# Fitting a minibinder to UMP-CMP kinase

This site on UMP-CMP kinase mixes charged side chains, nonpolar patches and exposed loop backbone. A binder must cover the greasy surfaces while compensating any polar groups that it shields from water. Here a 64-residue minibinder approaches that problem with two helices joined by a loop.

Target sequence: MRPKVVFVLGGPGAGKGTQCARIVEKYGYTHLSAGELLRDERKNPDSQYGELIEKYIKDGKIVPVEITISLLRREMDQTMAANAQKNKFLIDGFPRNQDNLQGWNKTMDGKADVSFVLFFDCNNEVMKIFTCLHGLQTADGELLEKKIQTYLQSTKPIIDLYEEMGKVKKIDASKSVDEVFDEVVKIFDKEG

Starting binder: SAIRRWYEGQFRRYSRRFLRTLDKYEKGDQNGAIDDEEAQRLLRRAFRIAERLRQLDEERKRAA

All structures are computed, and every statement about binding is inferred from them rather than measured. Each step edits the parent, meaning the best binder so far, and is compared with it. Residues belong to the binder unless identified as the target's.

## The end of helix 1 and the face of helix 2

Step 1. What does D29L, near the end of helix 1, do?

Prediction: Predicted affinity rises sharply, and D29L is carried forward. Aspartate only grazes target R96, whereas leucine rests against it, plausibly suiting the arginine's hydrocarbon stem. The whole binder also shifts, bringing S15 against target D140 and L144, so the benefit may not be purely local.

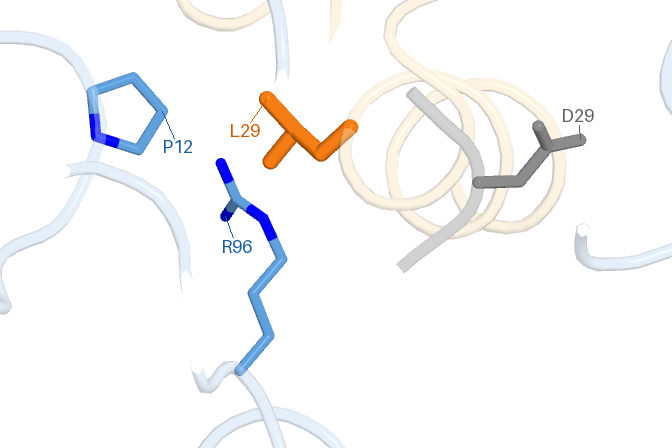
D29L beside target P12 and R96, with the old binder overlaid on the new pose (old side chain gray, new orange, target blue). Only one of the repeated predictions is pictured each time, with dashes for its possible hydrogen bonds; the text counts only contacts that most of the models share.

Step 2. How does L29E+D57Q, with an edit in each helix, fare?

Prediction: It is a poorer predicted binder. E29 forms a salt bridge with target R96, and Q57 adds a hydrogen bond to the backbone of target Q137, but D36 loses its bond to target G13. The new polar contacts may not repay the cost of shedding water, though neither edit can be blamed alone.

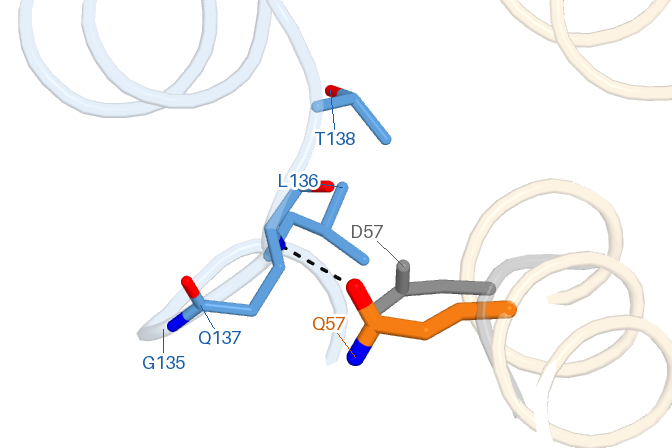
D57Q beside target G135, L136, Q137 and T138.

Step 3. What follows from A50L in helix 2?

Prediction: Predicted binding is essentially unchanged, so A50 stays. Leucine touches the same target residues as alanine, I129, C132 and L133. This nonpolar patch seems to accept extra bulk without rewarding it.

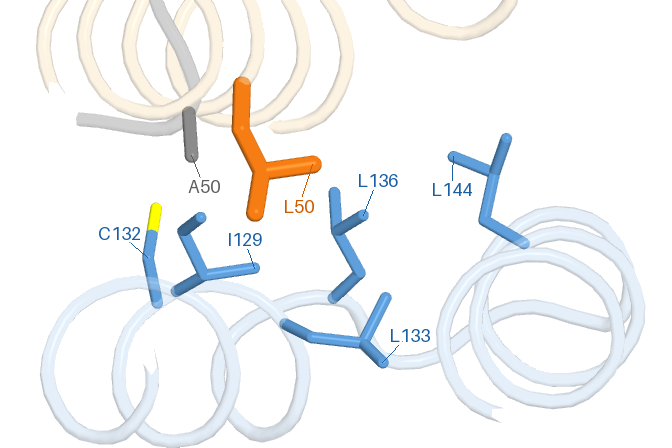
A50L among target I129, C132, L133, L136 and L144.

Step 4. One turn earlier, what is the effect of F47L?

Prediction: The edit is predicted to be harmless, but the parent stands. Leucine keeps the ring's contacts with target K128 and I129 and gives up target C132, which E51 now touches. An aromatic ring appears unnecessary here.

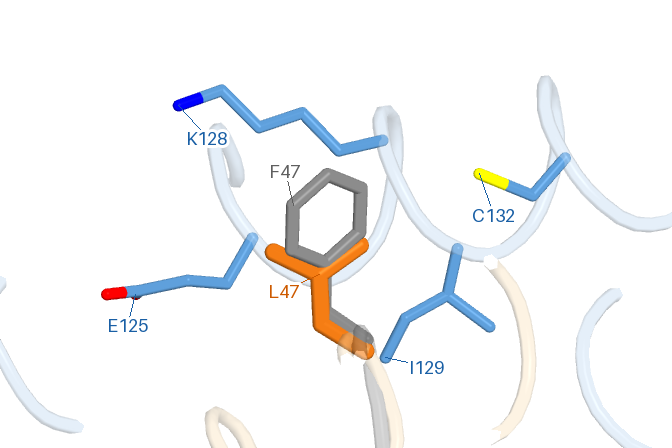
F47L near target E125, K128, I129 and C132.

## Helix 1 and the connecting loop

Step 5. How does F11H, early in helix 1, compare?

Prediction: It scores about level with the parent and is not kept. Either ring lies against target T138, a small polar residue that apparently suits histidine as well as phenylalanine.

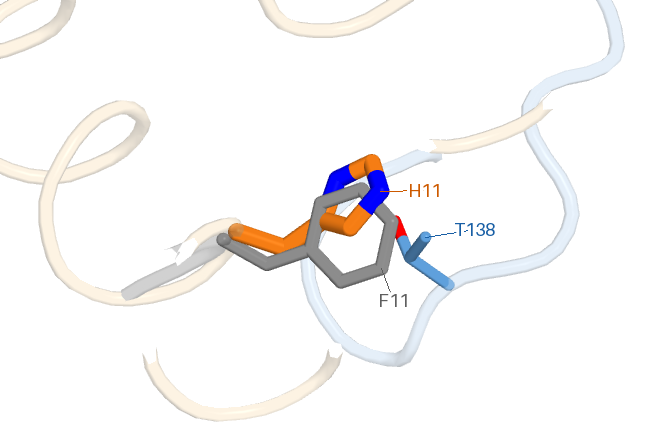
F11H next to target T138.

Step 6. What happens with E26D+N31D, both in helix 1?

Prediction: Predicted binding is reduced. The shorter D26 still touches target Y151 but lacks the salt bridge to target K147. D31 retains the hydrogen bond to the backbone of target V63, while losing the one to target K61 and contact with target I62. Aspartate lacks asparagine's hydrogen-bond donor, which may matter, but either edit could be responsible.

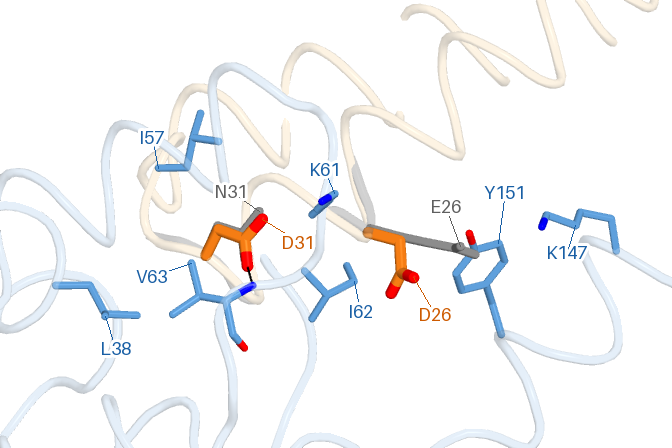
E26D+N31D with target I57, K61, I62, V63, K147 and Y151.

Step 7. What does G32E do in the binder's loop?

Prediction: Modelled affinity falls. The backbone hydrogen bond to target R39 persists, and glutamate adds contacts with target G35 and L38 and a salt bridge to target R96. However, I34 loses its own backbone bond to target R39. Glycine may permit a loop shape that a larger residue disturbs.

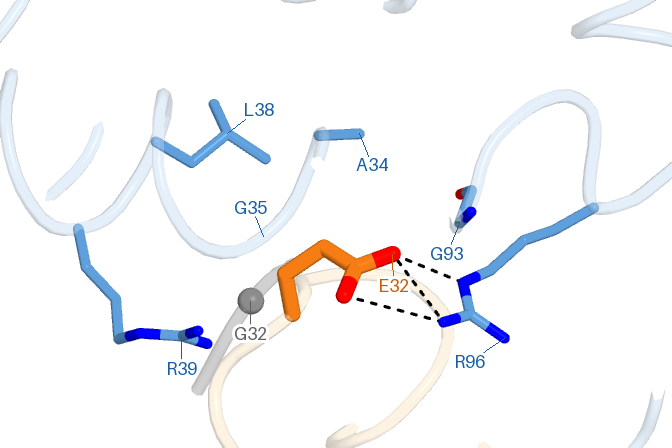
G32E among target G35, L38, R39 and R96.

## The arginines of helix 2

Step 8. How does the design respond to R54G?

Prediction: Predicted binding holds steady, and the parent is retained. Arginine hydrogen-bonds to the backbone of target C132 and H134, while glycine merely brushes target L136. New bonds from S15 to target D140 and from D57 to target Q137 may compensate.

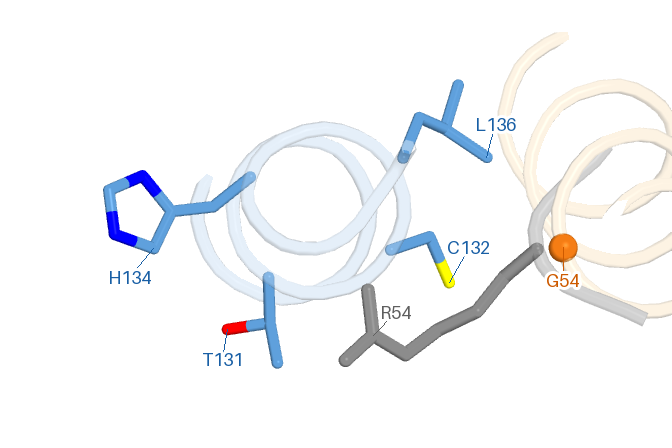
R54G near target T131, C132, H134 and L136.

Step 9. What comes of reversing a charge with R44D?

Prediction: The variant scores about the same and is set aside. Arginine scarcely reaches target E125, and aspartate puts a like charge near it. Water may screen the repulsion at this loosely engaged position.

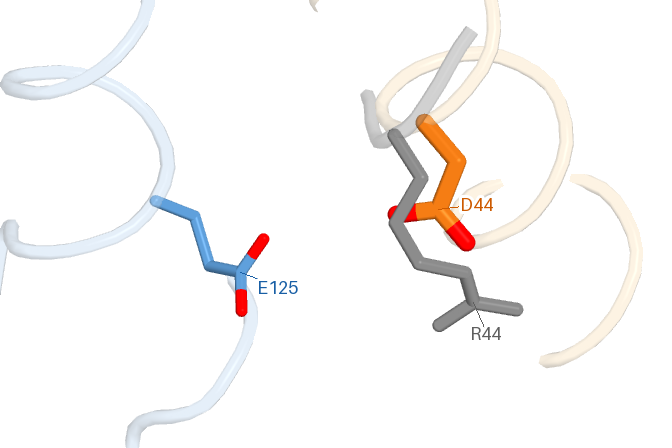
R44D beside target E125.

## Around target P12 and Y151

Step 10. What does removing a hydroxyl from helix 1 with Y25F do?

Prediction: Predicted binding is improved, and Y25F joins the parent. The ring stays against target P12 and Y151, but its hydrogen bond to the latter disappears. Perhaps that bond does not repay taking a hydroxyl out of water in these largely nonpolar surroundings.

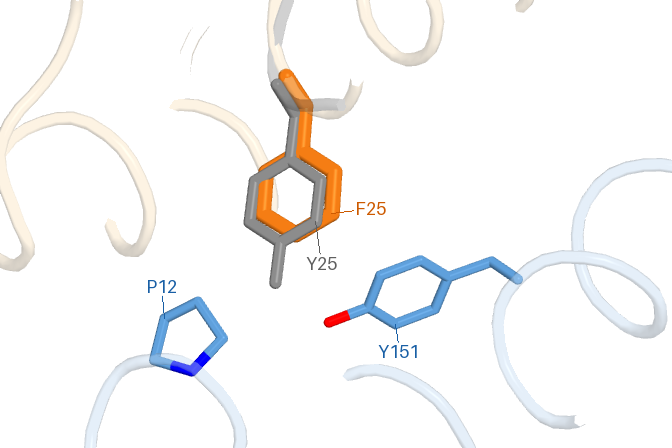
Y25F with target P12 and Y151.

Step 11. Where does F25W+L53I rank?

Prediction: It scores below the parent. W25 keeps the same partners, target P12 and Y151, and I53 in helix 2 settles against target L136, which leucine only skims. Yet L29 loses target R96, D36 loses target G13, and A39 loses target P12. The larger ring may displace its neighbours, although its effect is not separated from that of L53I.

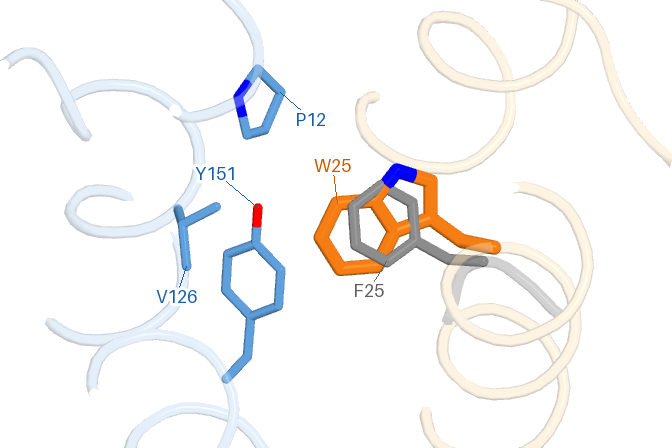
F25W near target P12, V126 and Y151.

Step 12. What about I34M+Q40K, in the loop and helix 2?

Prediction: The pair is predicted to be harmful. M34 preserves the backbone bond to target R39, and K40, like glutamine, meets target P12 and G13, so these contacts do not explain the result. Elsewhere, L29, N31 and A33 lose contact with target R96, I62 and I57 respectively, suggesting that the loop region sits differently.

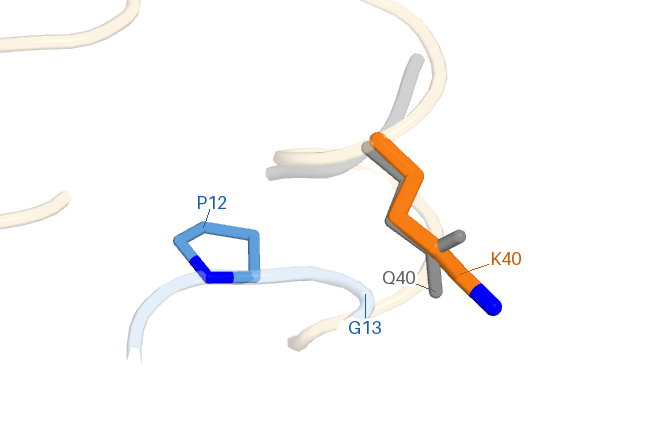
Q40K beside target P12 and G13.

Step 13. What is the net effect of L22F+D36G, one edit in each helix?

Prediction: Expected affinity barely moves, and neither edit is kept. F22 adds target Y151 to leucine's contacts with target K147 and I148. G36 gives up aspartate's contact with target P12 and its hydrogen bond to the backbone of target G13. A gain and a loss may cancel, or both edits may matter little.

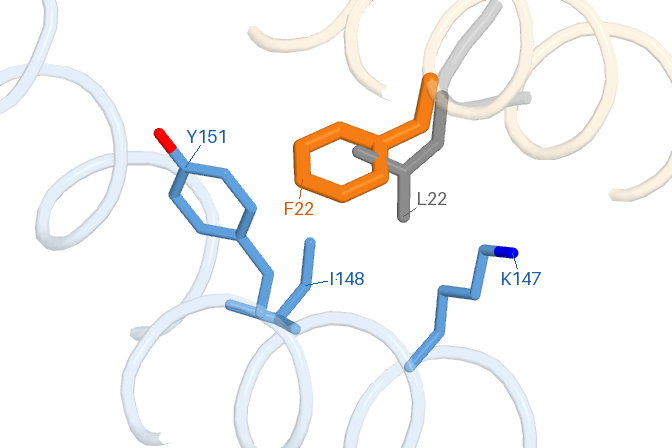
L22F with target K147, I148 and Y151.

## Helix 1 and the patch around target I129

Step 14. How does L29H+A50L turn out?

Prediction: Predicted binding is greatly reduced. In the parent, L29 meets target R96 and A50 meets target C132 and L133, but the variant cannot be placed reliably enough to read its contacts. Since A50L alone is tolerated in an earlier parent, suspicion falls on the polar histidine at position 29.

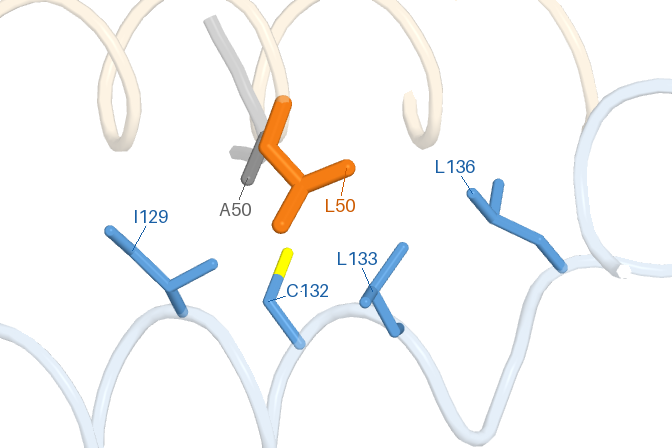
A50L in an uncertain pose near target I129, C132, L133 and L136.

Step 15. What do the helix 2 edits A50E+R60K bring?

Prediction: The result is a far poorer predicted binder. E50 trades target C132 for target F130 while staying against target L133, and K60 lacks arginine's bond to the backbone of target Q137. F11 and S15 lose contacts too. A charge in a nonpolar patch is a plausible cause, but neither edit is tested alone.

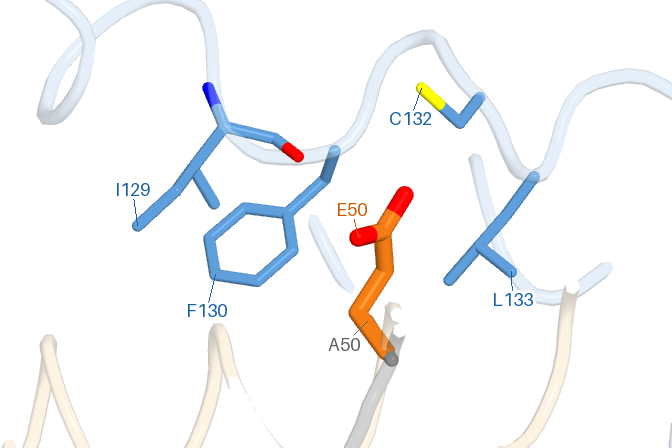
A50E among target I129, F130, C132 and L133.

Step 16. How does L22W+F47L compare with the parent?

Prediction: It scores above the parent, and both edits are kept. W22 retains leucine's contacts with target K147 and I148 and also reaches target V126 and Y151. L47 again holds target K128 and I129 while releasing target C132. F47L alone is neutral in an earlier parent, which suggests that the broad tryptophan ring supplies the gain, though the edits could cooperate.

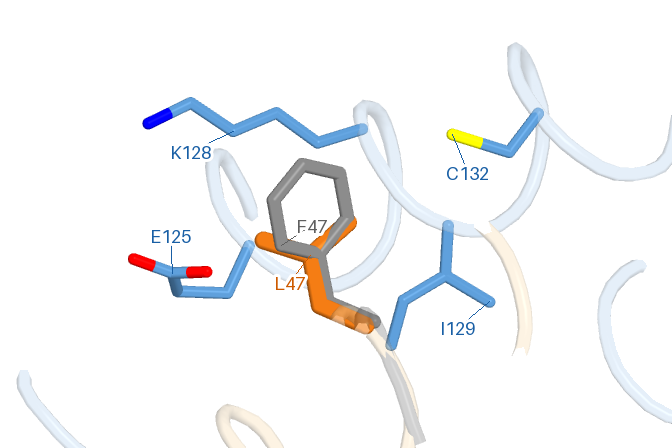
F47L beside target E125, K128, I129 and C132.

## The whole interface

The best design carries L22W+Y25F+D29L+F47L. It is a far better predicted binder than the start, and its interface is modelled with confidence.

Its sequence: SAIRRWYEGQFRRYSRRFLRTWDKFEKGLQNGAIDDEEAQRLLRRALRIAERLRQLDEERKRAA

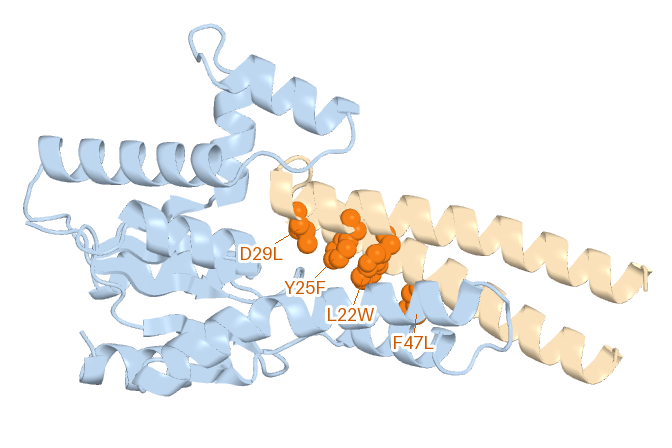
The complex, with the target pale blue, the binder pale orange and side chains that differ from the start as orange spheres.

The predictions favor a nonpolar face on helix 1: tryptophan at position 22 against target V126, K147, I148 and Y151, phenylalanine at 25 against target P12 and Y151, and leucine at 29 against target R96. Around the binder's loop, they favor keeping N31, which bonds to the target's backbone, and G32, whose backbone meets target R39. On helix 2, leucine suffices at 47, and alanine or leucine suits 50. Positions 11, 44 and 54 tolerate the replacements tried.

The predictions disfavor aspartate at 29 and glutamate at 32. With less certainty, because the evidence comes from paired edits, they also disfavor glutamate or histidine at 29, tryptophan at 25 and glutamate at 50. Across these variants, predicted affinity follows well-fitted nonpolar contact more closely than added salt bridges or hydrogen bonds.